Side-chain preferences of a minibinder against the RayT transposase

This site on RayT, a REP element-mobilizing transposase from Hymenobacter, poses a problem of mixed chemistry. Aliphatic and aromatic side chains lie among lysines, arginines and a few acids, so a binder has to cover greasy surface while accommodating the charges beside it. All structures and outcomes here are computed predictions, and none comes from an experiment.

The target sequence is: MHLEPGHCYHIYNRGNNRELIFYSKENYIYFLYKIRKHLLPQMRILAWCLMPNHFHLLVQVREEVTAAKCGSAFRVLLSSYTRAIQKQENRTGSLFQQQTLAKDMRDGTADYSLVCFCYIHQNPVRAQLTATPEKWPWSSYADYLGVRQGTLCDQEMARMLLNLPAEAAELAQLTDDIVPADKIERLL

The starting design, a helical minibinder of 67 residues, is: MDKSTAWLYNAEEELGQLLQAAKNNPGSEIQERAKARVREIAKQLDDVGKLAMVDLAKEVLEEIAAL

Structure prediction before any mutation:
Amino acid sequence: MHLEPGHCYHIYNRGNNRELIFYSKENYIYFLYKIRKHLLPQMRILAWCLMPNHFHLLVQVREEVTAAKCGSAFRVLLSSYTRAIQKQENRTGSLFQQQTLAKDMRDGTADYSLVCFCYIHQNPVRAQLTATPEKWPWSSYADYLGVRQGTLCDQEMARMLLNLPAEAAELAQLTDDIVPADKIERLL
Amino acid sequence: MDKSTAWLYNAEEELGQLLQAAKNNPGSEIQERAKARVREIAKQLDDVGKLAMVDLAKEVLEEIAAL
């Protein structure tokens, strides 16, 4: 994985053989803590969604960090979480697929970061885990709507970079629109 | 979000903020207050039987203490 300073990326990984990576509420919380601990020094988080067997992040790499530090931060995040799950579930072997995917938002159209932002928050509805995006507790969407006061996302930076609507109702309408399939394929 | 999920989420947020405050102010009264608050959170979690979260709070405490 090579992340350029100042660039925005869609980050994705999943469990091996479509297995769960989150078994309990506490596992989701522990992963959020690991994101805060290991990723925030290297990047701003713009959006996140934790799914039972995969995760999505939209990030901006800080200008002052190196690609090596970013790569190391992800390796430590995933390895430390994997060790906890191995102990909890009495299992061996890797939890995640070998390669964490990172797609540079500059590789697409100018609106790809916004499309990715919406896609990340729509994921639980698309997976039929919830009827509406705000009801999934394990995404950043509730923080952007103001119904939760989480600090993991740099909301000011995200609103500026993506030109997000100022009002929660407009953001909700934007997120409720289904992202076209051809745009989804380019994100993955 | 139900109260149990909200409480867990809020505990992680506070633990993260305490760690960051300690990192920003090493060798200070802020670091010492952060350790004390983490111990209090760990006790609250232990009192309600959230043992995995107690382990998380202990990890945060160790990181603050290592600064």

Each variant is compared with the parent sequence, meaning the best design up to that point.

1. E13→H, in the binder's first helix, brings a large predicted loss in complex formation. The glutamate forms a salt bridge with target R36, rests against target G150 and T151, and hydrogen-bonds to the side chain and backbone of T151. Histidine keeps only packing and a hydrogen bond with T151. The lost contacts need not be the cause, since a rigid ring may simply fit poorly against this target loop.

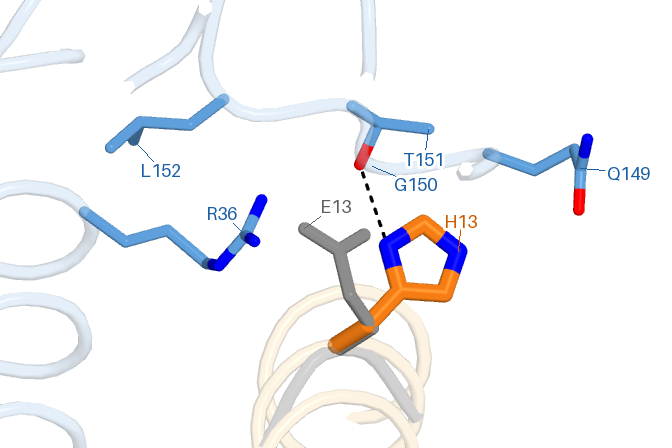
E13→H is shown near target R36, G150 and T151, with the old side chain gray, the new one orange and target residues blue. These views use one predicted model apiece and draw its polar contacts as dashes; the text follows the consensus of the predictions, so the two can differ.

2. With L8→K, also in the first helix, predicted binding suffers badly. The leucine lies against target K25, E26 and I29, whereas the lysine variant cannot be placed reliably on the target. A charged group is probably unwelcome where a hydrocarbon side chain covers I29.

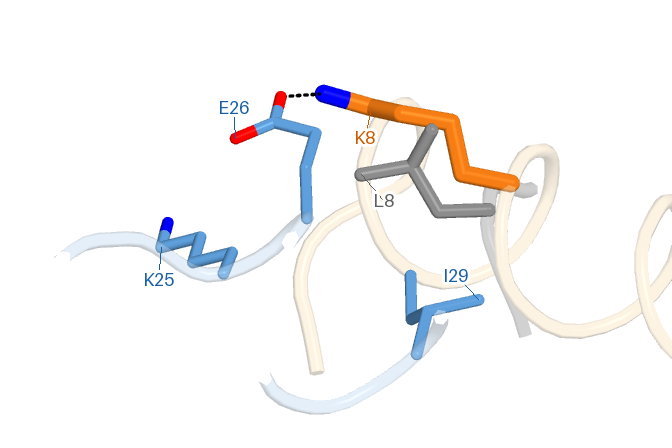
L8→K is shown with target K25, E26 and I29.

3. Between L8→Q and the parent sequence, the predicted advantage goes to the parent. Glutamine touches and hydrogen-bonds to target E26 but gives up K25 and I29, and binder Y9 loses its packing against target I29 and W48. A polar contact appears to be a poor trade for leucine's nonpolar coverage.

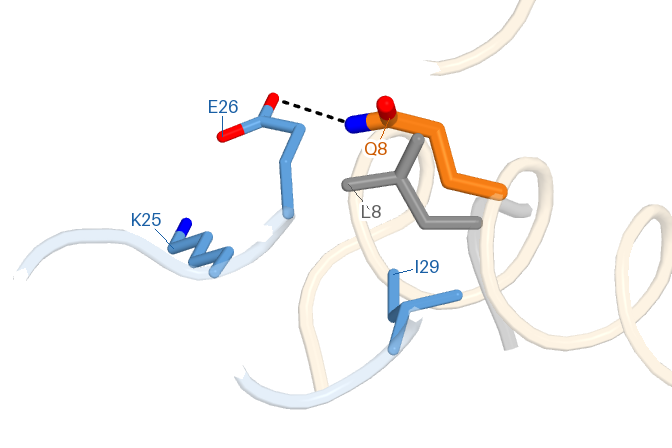
L8→Q is shown with target K25, E26 and I29.

4. M1→A, at the binder's N-terminus, is computed to bind more strongly than the parent sequence. Methionine leans on target P137 and R148, while alanine makes no lasting contact, so the contacts do not explain the gain. The mutation is carried forward.

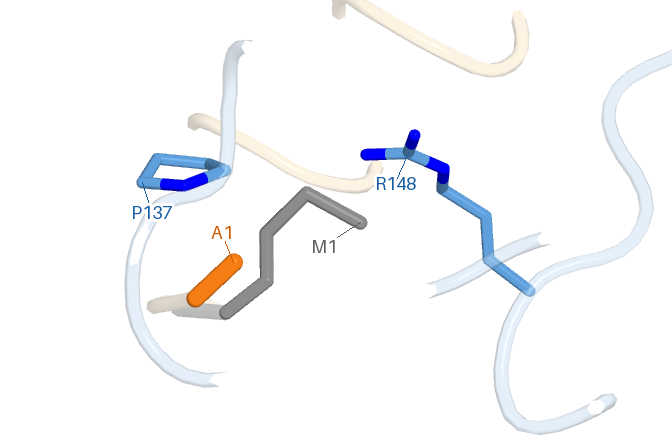
M1→A is shown with target P137 and R148.

5. By the model's reckoning, L56→W in the third helix gives a far weaker binder than the parent sequence. The leucine sits against the rings of target Y30 and Y33. With tryptophan, no dependable bound arrangement emerges, which suggests that the space is too tight for an indole.

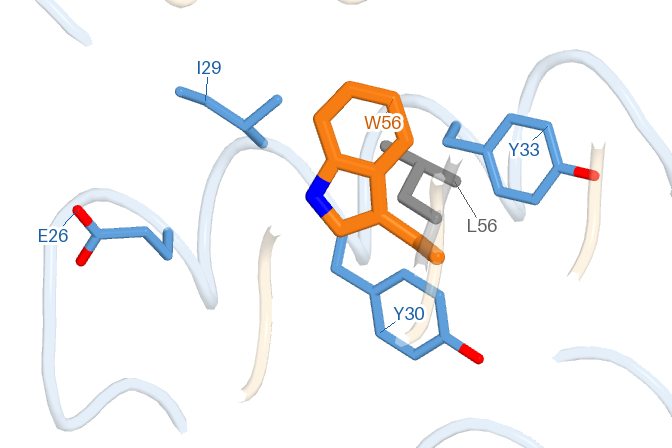
L56→W is shown with target E26, I29, Y30 and Y33.

6. Swap in E63→R, late in the third helix, and the binder is predicted to end up much weaker. Glutamate hydrogen-bonds to target Y33 and pairs with the charge of target K37. Arginine still touches K37 but loses both polar interactions and sets a positive charge beside it, making repulsion a likely cause.

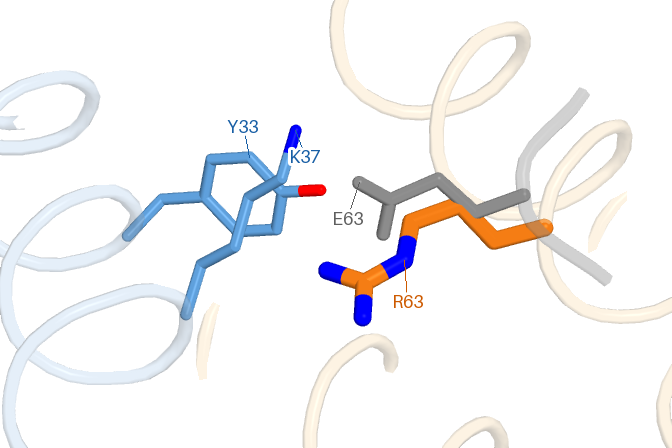
E63→R is shown with target Y33 and K37.

7. The modelled consequence of K23→R, in the first helix, is a gain in binding. Lysine has no persistent partner on the target. Arginine hydrogen-bonds to the backbone of target R36 and K37 and lies against K37 and P41. Since the charge is unchanged, the benefit plausibly comes from the reach and hydrogen-bond donors of the guanidinium group. The mutation joins M1→A in the parent sequence.

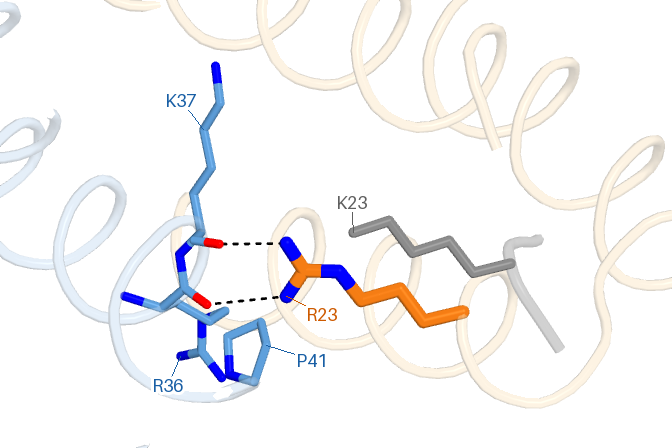
K23→R is shown with target R36, K37 and P41.

8. As for L56→Y, computed binding falls sharply. Tyrosine keeps contact with target Y30 but meets I29 in place of Y33, and binder L19 also loses touch with target Y33. Together with the tryptophan result, this suggests that large aromatics disturb a fit that suits leucine.

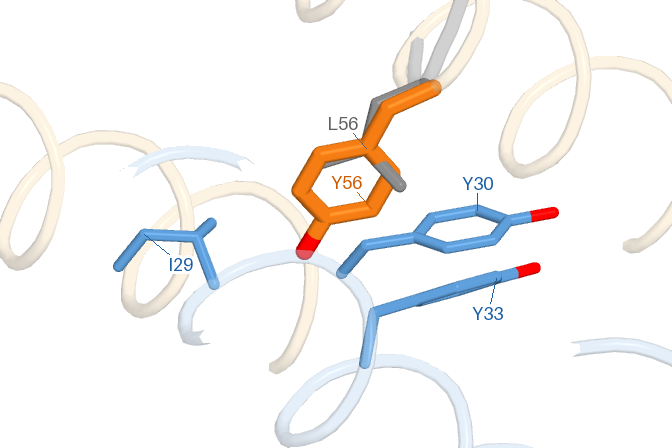
L56→Y is shown with target I29, Y30 and Y33.

9. Comparing D46→I, in the second helix, with the parent sequence gives the predicted advantage to the variant. Neither side chain has a steady contact with the target, so the effect is presumably indirect. Elsewhere, the backbone of binder K3 gains a hydrogen bond to target K25 as binder T5 loses one, and binder K50 meets target E26. Binder R23 loses its bond to the backbone of target R36. These shifts offer no clear explanation, and the mutation is carried forward.

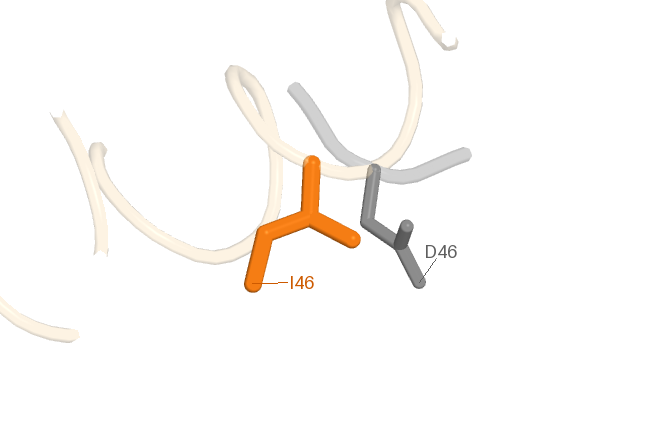
D46→I is shown with the old binder laid onto the new pose and no target residue close enough to draw.

10. E12→W, in the first helix, is about equivalent to the parent sequence in predicted binding. Glutamate lies against target I29 and Y33 and forms a salt bridge with R36. Tryptophan keeps that packing, extends it to target L32, R36 and L152, and makes backbone-mediated hydrogen bonds with L32 and R36. Binder Y9, however, loses contact with target I29 and L32. Gains and losses seem to cancel, and the parent keeps E12.

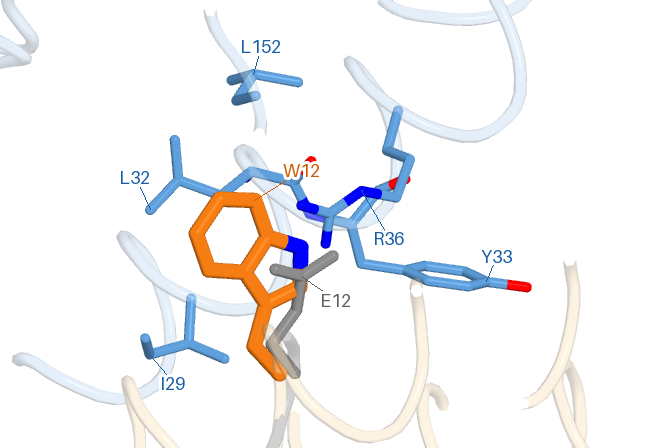
E12→W is shown with target I29, L32, Y33, R36 and L152.

11. The model rates T5→I, near the start of the first helix, about as good a binder as the parent sequence. Both side chains rest on target P137 and W138, and isoleucine also reaches target K25. Either beta-branched residue apparently serves here, and the threonine stays.

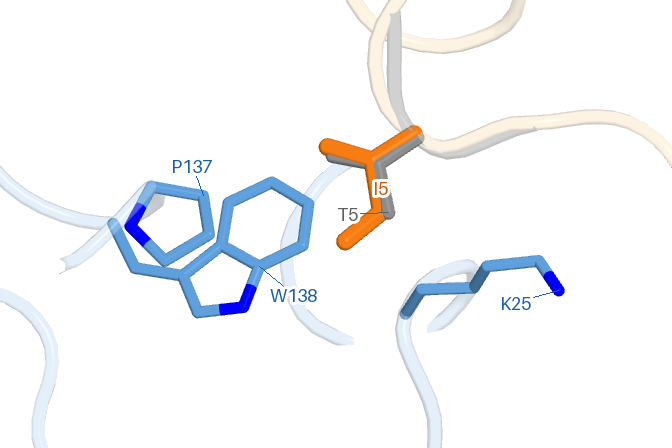
T5→I is shown with target K25, P137 and W138.

12. Introduce E12→R and the expected result is a far weaker binder. Arginine packs against target I29, L32 and Y33, but replaces the salt bridge to target R36 with a like charge. Because neutral tryptophan is tolerated at this position, repulsion is a better explanation than the missing salt bridge alone.

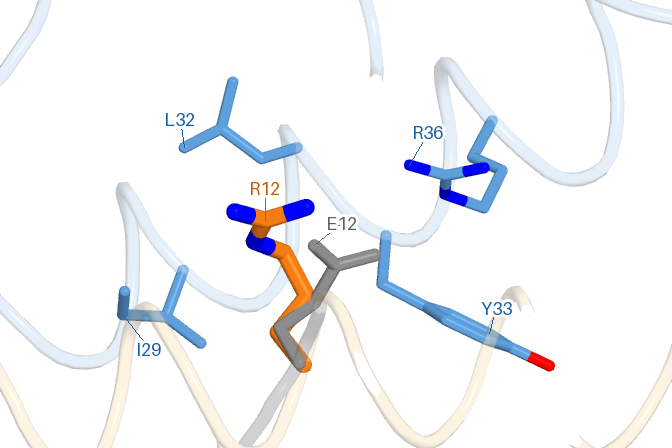
E12→R is shown with target I29, L32, Y33 and R36.

13. E13→S makes no appreciable difference to predicted complex formation. Serine only grazes target R36, G150 and T151, giving up glutamate's salt bridge and hydrogen bonds. New packing by binder Y9, E12 and Q17 may compensate. The glutamate's contacts thus look dispensable, which points to histidine's shape as its likely liability. The parent keeps E13.

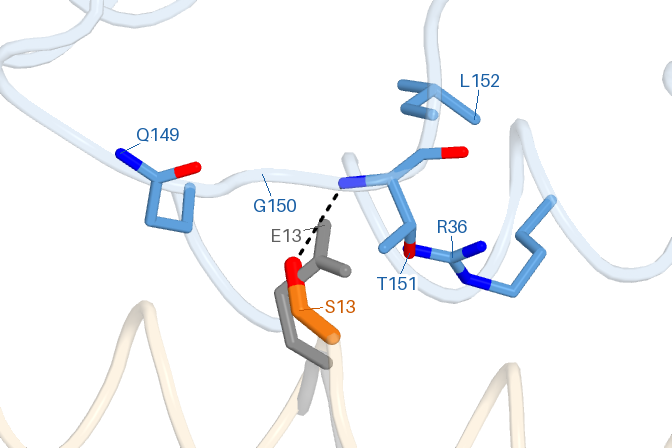
E13→S is shown with target R36, G150 and T151.

14. In the case of G16→D, in the first helix, modelled binding is essentially unaffected. Glycine scarcely reaches target R36, while aspartate contacts it and forms a salt bridge. Binder E12 and E13 already pair with that arginine, so another acid may have little to add. The mutation is not kept.

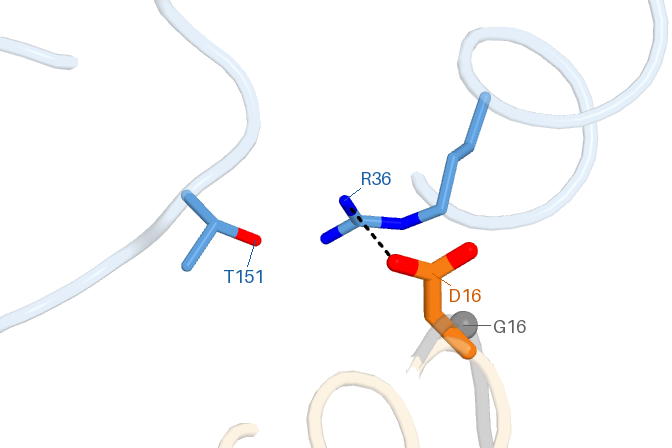
G16→D is shown with target R36 and T151.

15. E63→I against the parent sequence is a predicted tie. Isoleucine loses the salt bridge to target K37 and the hydrogen bond to target Y33, which it only brushes. This suggests that arginine's penalty here comes mainly from its positive charge. The parent keeps E63.

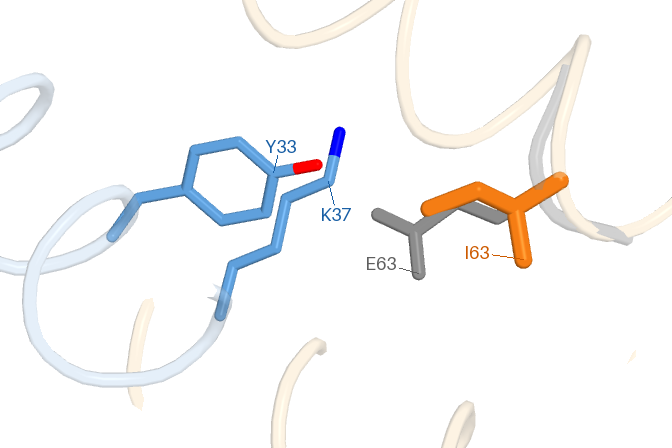
E63→I is shown with target Y33 and K37.

The best design carries M1→A, K23→R and D46→I. It is predicted to bind far better than the starting design, and its interface is modelled with confidence.

Its sequence is: ADKSTAWLYNAEEELGQLLQAARNNPGSEIQERAKARVREIAKQLIDVGKLAMVDLAKEVLEEIAAL

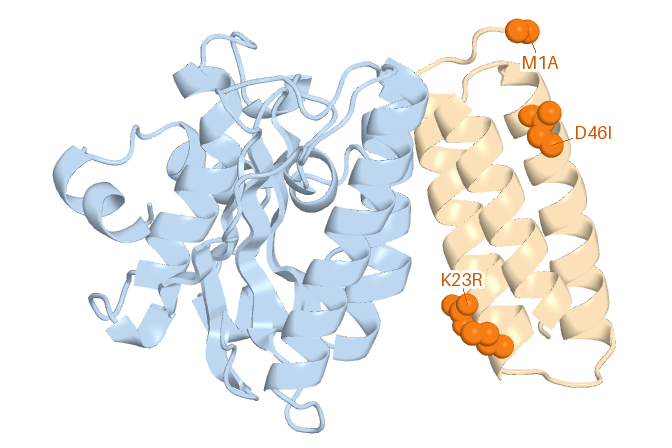
The whole final complex is shown with the target pale blue, the binder pale orange and the side chains that differ from the start as orange spheres.

The predictions favor a binder whose first and third helices cover target I29, Y30 and Y33 with closely fitting nonpolar side chains. Leucine is preferred at binder position 8 over lysine or glutamine, and at position 56 over tryptophan or tyrosine. Binder Y9 spans target I29, L32 and W48 and hydrogen-bonds to D143, while binder E59 engages target Y30, K34 and K37. Both look central in the model, though no variant tests them.

Near target R36 and K37, the predictions favor acidic or suitably shaped neutral residues at binder positions 12, 13 and 63. Glutamate serves at each, and tryptophan, serine and isoleucine, respectively, do about as well when introduced singly. Arginine at 12 or 63 and histidine at 13 are the choices to avoid, and an extra acid at 16 brings no predicted benefit.

At the margins, the predictions favor arginine at binder position 23, where it can reach the target backbone, although that contact does not persist in the final model. They also favor alanine at position 1 and isoleucine at 46, for reasons the contacts leave open, and accept either threonine or isoleucine at 5.